Q: What is the target?

A: It is a DUF4031 domain-containing protein from Actinomycetes, and the binder is a nanobody. All structures and binding outcomes here are computed, with no experiment behind them.

Q: The target sequence is: MTVYVDDMRRRANLTGRPARWSHLMADGPYAHDQLMQAALDLGLRPEWIQHEGTHREHFDVTETVRQCAIAAGIAEPISYPRQTGELLARKRITHLDTQETR

The starting nanobody is: QVQLVESGGGSVQAGGSLRLSCAASGTTAKFLQYGWFRQAPGKEREGVAALNALEGRTYYADSVKGRFTVSLDNAKNTVYLQMNSLKPEDTALYYCAAGFVVHYGPLDPANYSYWGQGTQVTVSA

Computed backbone of the complex, before any changes:
């Protein structure tokens, strides 16, 4: 499993209604494609991706979508901020290595 | 890649029965909802029946309640639509759908990421 969803659940009005938002992310050599596939499975639009092409790329997901992702086995739950931060740190190192080997 | 393949369509006289099948393949994720939709010529696609796989609950459009039954065979990843007491107004292209989202109403197509090609059902007077 290389797709993760955290539990930030921060209130915001990103779609004109209040919701609690968390991060959907992926790691590994196929992270972008796996993240995009998970987003499509979950009914998200591809253009909602944030920070595309960087180690921070993610989708913002509502609590309902987060629970669906976990229940379907699409994403593994991780804790915000600690596990999210650890994931980002690992991805940053991998991203830098990929750029150096180009 | 996810595929949904419908079968069981055909022609039948009013009062008859048909059973549609939809086999799902191409993913290790568990679908949370299965749905059947239909579209008659010149009309909008409408939800007919749905099954929430987490809760085990079924939902039906009022126009088919008591006549149609949706069911799931988990071992075969196959959802069925049993259609009894068919009427000419049931004539339509019937689509199977499956998805991982439950935040719209169960008969809302927005819940469904994957769709079959459709199977024709024709009911003669």
């Amino acid at each position: 499993m290389t797709v993760y969803v955290d539990d930030m659940r921060r209130r915001a009005n990103l779609t004109g209604r209040p919701a609690r938002w968390s991060h959907l992310m992926a790691d590994g050599p196929y992270a972008h494609d796996q993240l995009m596939q998970a987003a499509l499975d979950l009914g998200l639009r591809p253009e909602w991706i944030q920070h595309e092409g960087t180690h921070r790329e993610h989708f913002d997901v509502t609590e309902t979508v987060r629970q669906c992702a976990i229940a379907a086995g699409i994403a593994e739950p991780i804790s915000y901020p600690r596990q999210t931060g650890e994931l980002l740190a690992r991805k940053r190192i991998t991203h830098l290595d990929t750029q150096e080997t180009r | 890649q996810v595929q949904l393949v419908e079968s069981g369509g055909g022609s039948v006289q009013a009062g008859g029965s048909l059973r549609l099948s939809c086999a799902a393949s191409g993913t290790t994720a568990k679908f949370l909802q299965y749905g059947w939709f239909r579209q008659a010529p010149g009309k909008e696609r409408e939800g007919v029946a749905a099954l929430n796989a987490l809760e085990g609950r079924t939902y039906y459009a009022d126009s088919v309640k008591g006549r149609f039954t949706v069911s799931l065979d988990n071992a075969k990843n196959t959802v069925y639509l049993q259609m009894n007491s068919l009427k000419p107004e049931d004539t339509a292209l019937y689509y199977c759908a499956a998805g991982f989202v439950v935040h719209y109403g169960p008969l809302d197509p927005a819940n469904y990421s994957y769709w079959g090609q459709g199977t024709q059902v024709t009911v003669s007077a």

Where do they meet?

A: The target site comprises helical residues D41, L42, T64, C68, A71 and A72, plus loop residue I74. Binder K30 and L32 in CDR1, L54 in CDR2, and F100, V101 and H103 in CDR3 rest against it, while S113 and Y114 form hydrogen bonds to the target. Numbering is sequential, not an antibody scheme.

Q: What does L32F/F100Y/V102P do in round one?

A: Binder L32 touches target C68, A71 and A72, F100 touches D41, A72 and I74, and V102 grazes C68. Computed binding goes down sharply, and no reliable pose emerges. Added bulk or a proline-constrained loop could be responsible, but the effects cannot be separated.

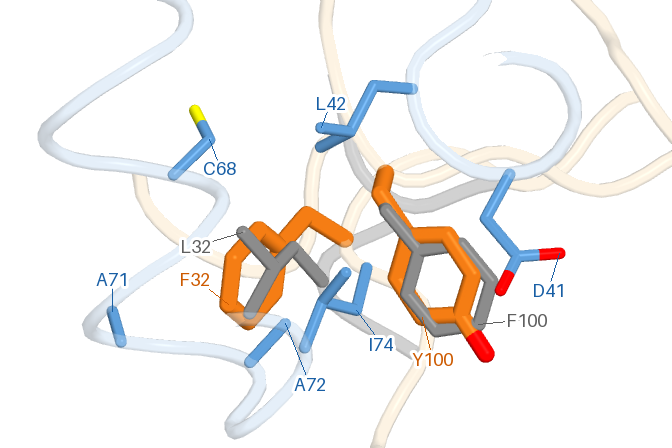
F100Y and L32F are shown near target D41, C68, A72 and I74, with old side chains gray, new ones orange and target residues blue. Only one of the repeated predictions is pictured each time, with dashes for its possible hydrogen bonds; the description keeps to bonds found in a majority of the models.

Q: What about E55G alone?

A: Binder E55, in CDR2, has no stable target contact. The variant is predicted to bind worse, and its placement is uncertain. Contacts do not explain this, though glycine may loosen the loop.

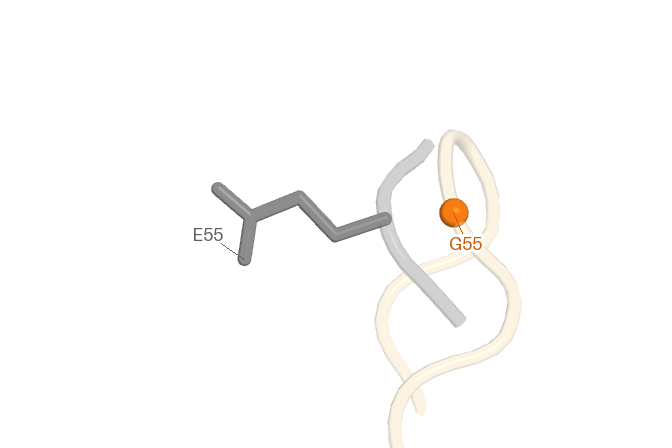
E55G is shown, with no target residue close enough to draw.

Q: And F100E?

A: The binder's F100 ring lies against target D41, A72 and I74. The mutation is expected to hurt badly, leaving no dependable pose. A carboxylate probably suits neither the nonpolar neighbors nor the negative charge of D41.

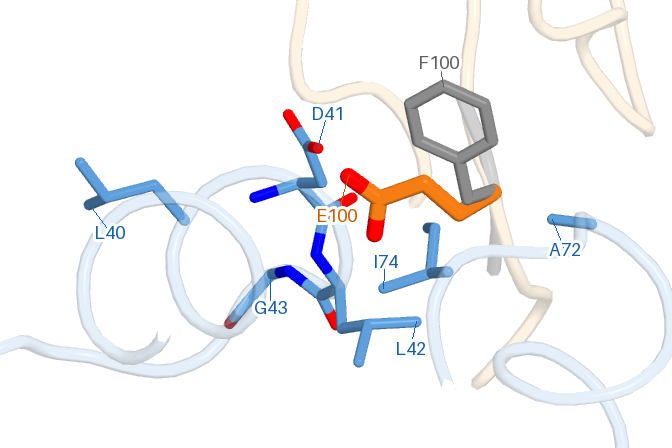
F100E is shown near target D41, L42, A72 and I74.

Q: How does Q33L/N111S fare?

A: Neither binder Q33 in CDR1 nor N111 in CDR3 consistently touches the target. Computed binding falls steeply, and the complex becomes uncertain. The contacts offer no explanation, and neither mutation can be singled out.

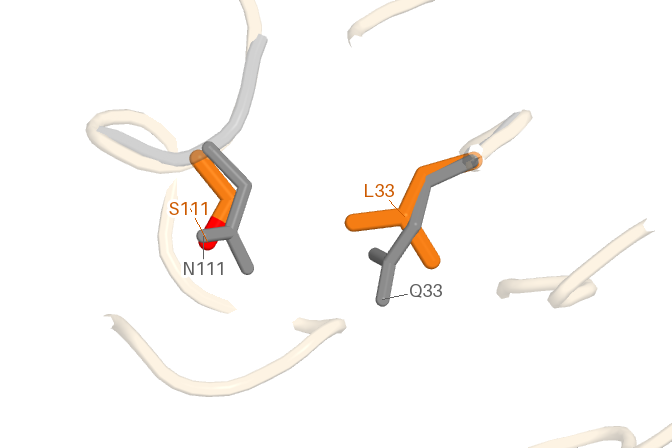
Q33L/N111S is shown, with no target residue within drawing range.

Q: What happens with L32F/F100I/S113G?

A: Binder L32 and F100 share target A72 among their contacts, and S113 hydrogen-bonds to the backbone of target D41. This variant is predicted to bind far worse, with no trustworthy pose. Reshaping two hydrophobic contacts may spoil the fit, and glycine may also sacrifice the hydrogen bond.

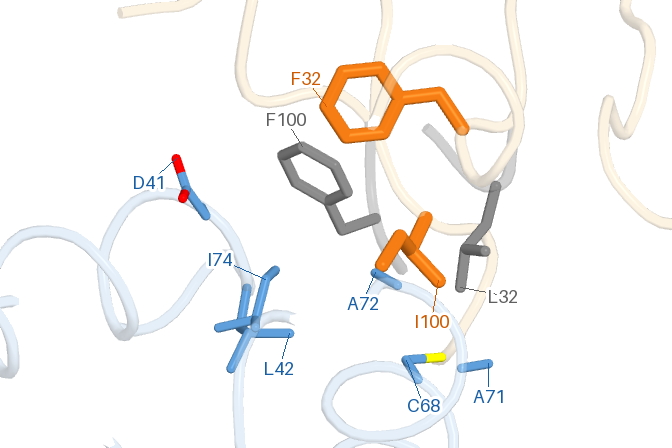
F100I and L32F are shown near target D41, C68, A71, A72 and I74.

Q: And L32S/V101T?

A: Binder L32 covers target C68, A71 and A72, while V101 meets target L42. Computed binding drops a long way, and the nanobody cannot be placed reliably. Both mutations bring hydroxyls to a nonpolar surface, where shedding water is probably costly.

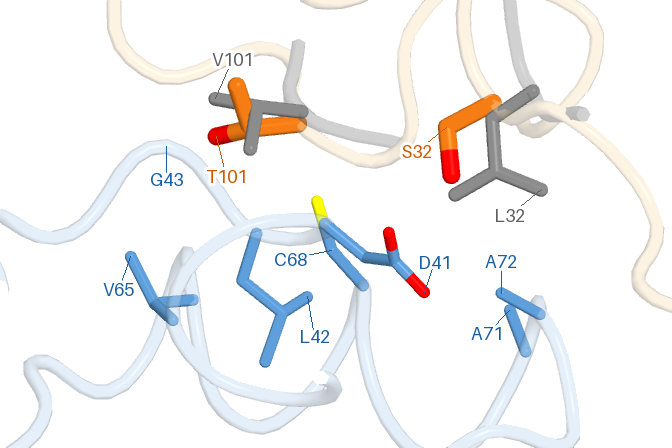
V101T and L32S are shown near target L42, C68, A71 and A72.

Q: Round seven is L32F/L54R/V101S. What follows?

A: Binder L32 and L54 both touch target A71, and V101 touches target L42. The combination is expected to hurt greatly and yields no clear pose. Bulk, charge and polarity all arrive at hydrophobic contacts, so any could contribute.

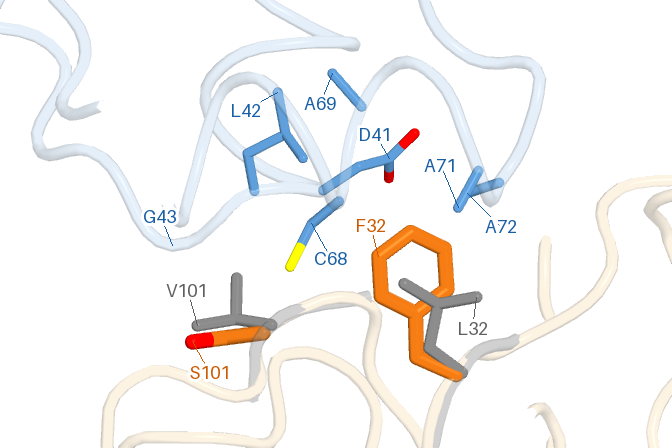
L32F and V101S are shown near target L42, C68, A71 and A72.

Q: What about K30R/L54R/F100L?

A: Binder K30 rests on target A72, and their backbones share a hydrogen bond. L54 meets target A71, and F100 spans target D41, A72 and I74. Predicted binding is much worse, with no settled arrangement. Arginine could in principle keep a backbone bond, so the other mutations seem likelier causes, though none is isolated.

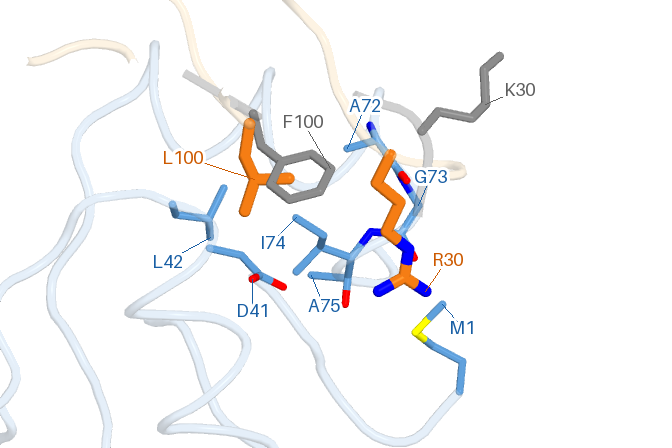
F100L and K30R are shown near target D41, A72 and I74.

Q: What does G56N/V101I do?

A: Binder G56, in CDR2, has no lasting target contact, while V101 touches target L42. Computed binding goes up, and this becomes the parent. I101 keeps L42 and also reaches target C68, whereas N56 makes no steady contact. The extra carbon may fill space better, but N56 could contribute indirectly.

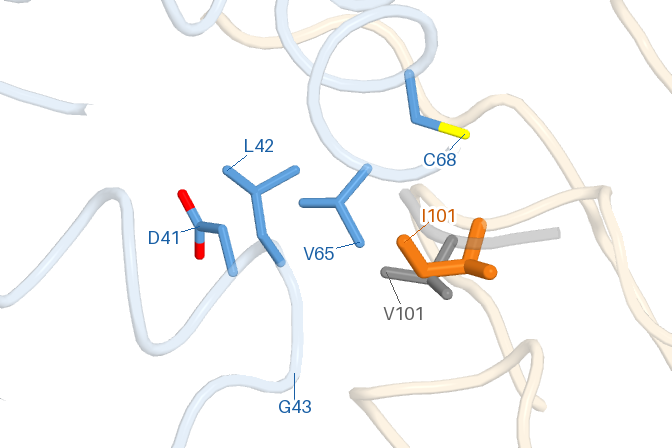
V101I is shown near target L42, V65 and C68.

Q: And G99S on that parent?

A: Binder G99 precedes F100 and has no consistent target contact. The variant is predicted to bind better and is carried forward. S99 gains no contact itself, but binder I101 now touches target V65. Meanwhile binder L54, F100 and H103 lose contact with target A71, A72 and T64, respectively. Serine may restrict the CDR3 backbone and reseat the loop.

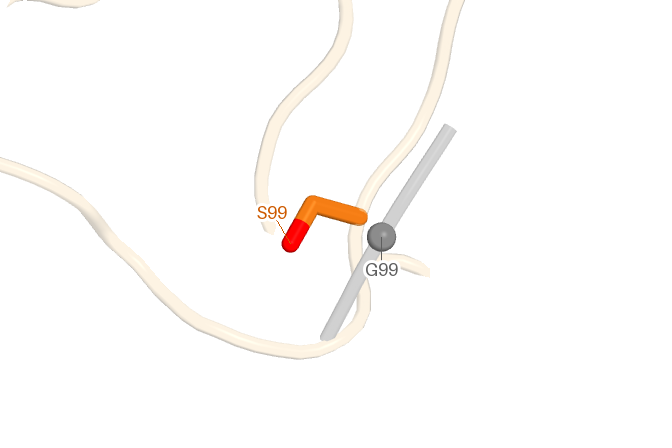
G99S is shown, with no target residue near enough to draw.

Q: How does A29G/F100N fare?

A: In this parent, binder A29 in CDR1 touches target I74, and F100 touches D41 and I74. Computed binding goes down heavily, without a credible pose. Losing both a methyl group and an aromatic ring probably leaves I74 poorly covered.

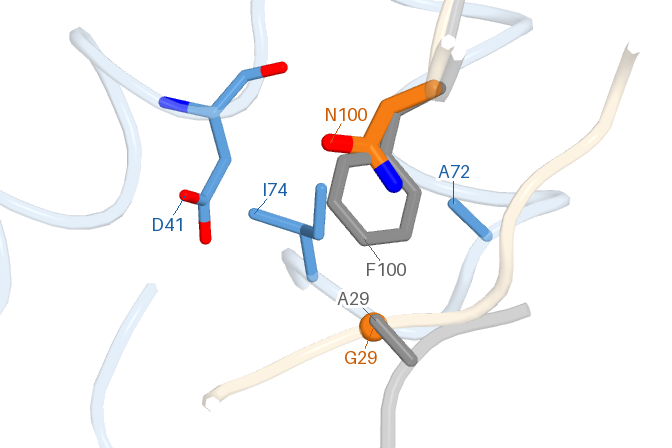
F100N and A29G are shown near target D41, A72 and I74.

Q: What about I101L?

A: Binder I101 sits against target L42, V65 and C68. Predicted binding is essentially unchanged, so the parent stays. Leucine reaches the same residues, suggesting that this patch accepts either branching pattern.

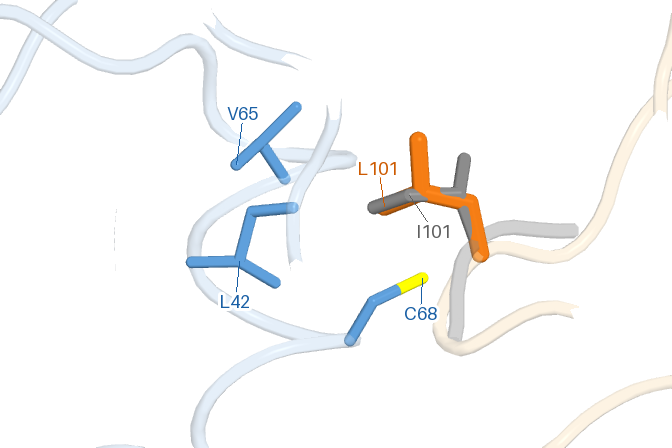
I101L is shown near target L42, V65 and C68.

Q: Round thirteen is Q33L/I101V/Y104S. What happens?

A: Binder Q33 and the CDR3 residue Y104 lack stable target contacts, while I101 meets target L42, V65 and C68. The set is expected to help, and it becomes the parent. V101 keeps L42 and C68 but loses V65, and binder F100 regains target A72. L33 and S104 make no steady contacts, so they may act through loop shape. No single mutation earns the credit, but Q33L, part of the round four loss, is evidently acceptable in this setting.

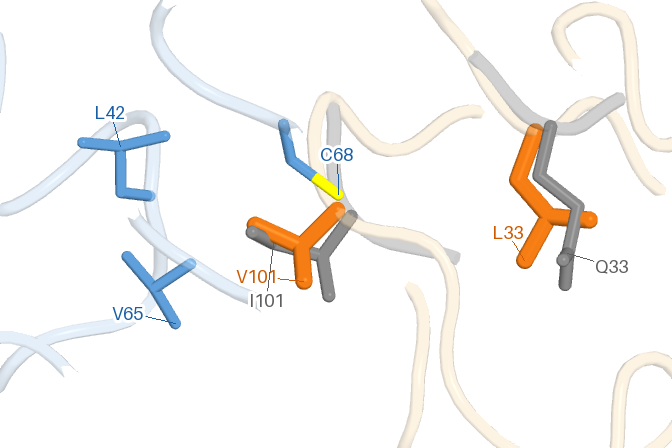
I101V and Q33L are shown with target L42, V65 and C68.

Q: And E55G/N56G?

A: Neither of these binder CDR2 residues holds a target contact. The variant is predicted to bind far worse, and its position is unresolved. Contacts give no reason, but adjacent glycines might make the loop too flexible.

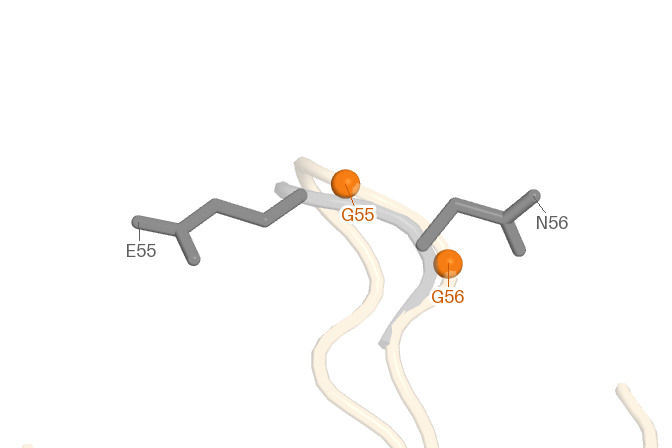
E55G/N56G is shown, with no target residue close enough to include.

Q: What does A29R/L32W/V101L do?

A: Binder A29 touches target I74, L32 touches C68, A71 and A72, and V101 touches L42 and C68. Computed binding plunges, leaving no reliable pose. Since leucine at 101 is tolerated in round twelve, crowding by arginine or tryptophan seems the likelier cause.

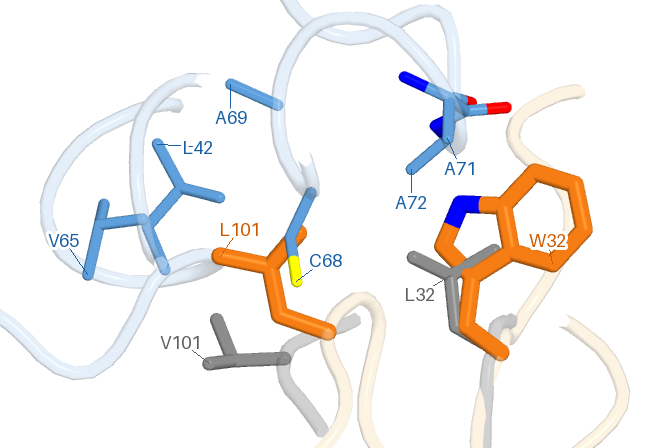
L32W and V101L are shown near target L42, V65, C68, A71 and A72.

Q: And E55G alone on the current parent?

A: Binder E55 still has no stable target contact. The mutation is expected to hurt severely, and the complex is again uncertain. Together with round two, this suggests an indirect role for E55, perhaps in shaping CDR2.

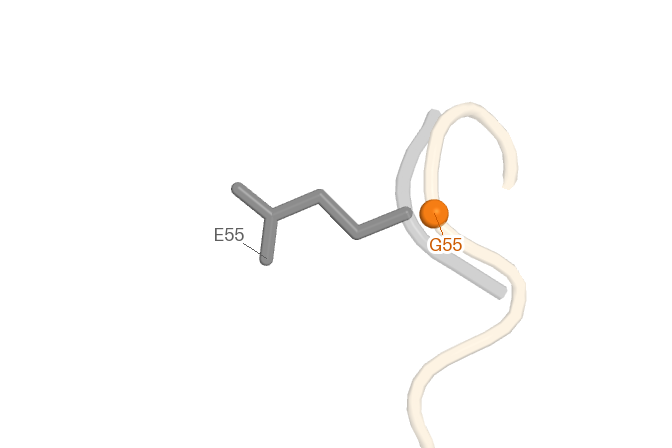
E55G is shown, with no target residue in drawing range.

Q: Which design is best overall?

A: The round thirteen design, which is predicted to bind far better than the start and has a confidently modelled interface. It carries Q33L/G56N/G99S/Y104S, with position 101 back at valine.

Its sequence is: QVQLVESGGGSVQAGGSLRLSCAASGTTAKFLLYGWFRQAPGKEREGVAALNALENRTYYADSVKGRFTVSLDNAKNTVYLQMNSLKPEDTALYYCAASFVVHSGPLDPANYSYWGQGTQVTVSA

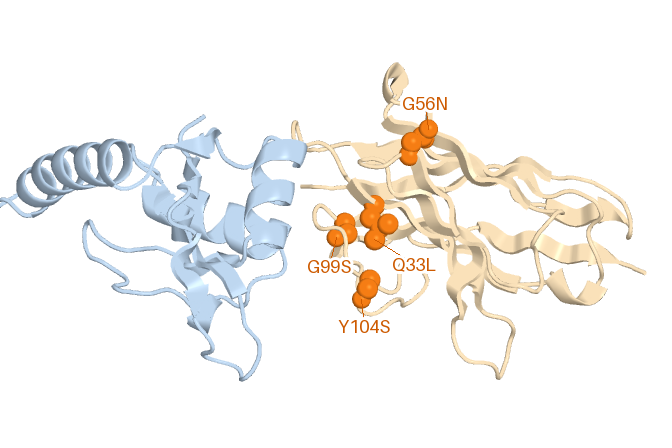
The final complex is shown with the target pale blue, the binder pale orange and side chains that differ from the start as orange spheres.

Q: What does this target want from a binder?

A: The predictions favor a closely fitted hydrophobic center: binder L32 on target C68, A71 and A72, F100 on target D41, A72 and I74, and an aliphatic residue at 101 on target L42 and C68. Valine, isoleucine and leucine each serve there in some background. Around that center, binder A29 touches target I74, K30 shares a backbone hydrogen bond with target A72, and Y114 hydrogen-bonds to target D41.

They also favor serine over glycine at binder 99 and keeping E55, though neither steadily touches the target. Indeed, none of the retained mutations makes a stable contact, which hints that loop shape matters.

The clearest things to avoid in the binder are glutamate at 100 and glycine at 55. The predictions also disfavor the other F100 replacements tried, aromatics or serine at 32, arginine at 54 and polar residues at 101, although that evidence comes only from combined mutations.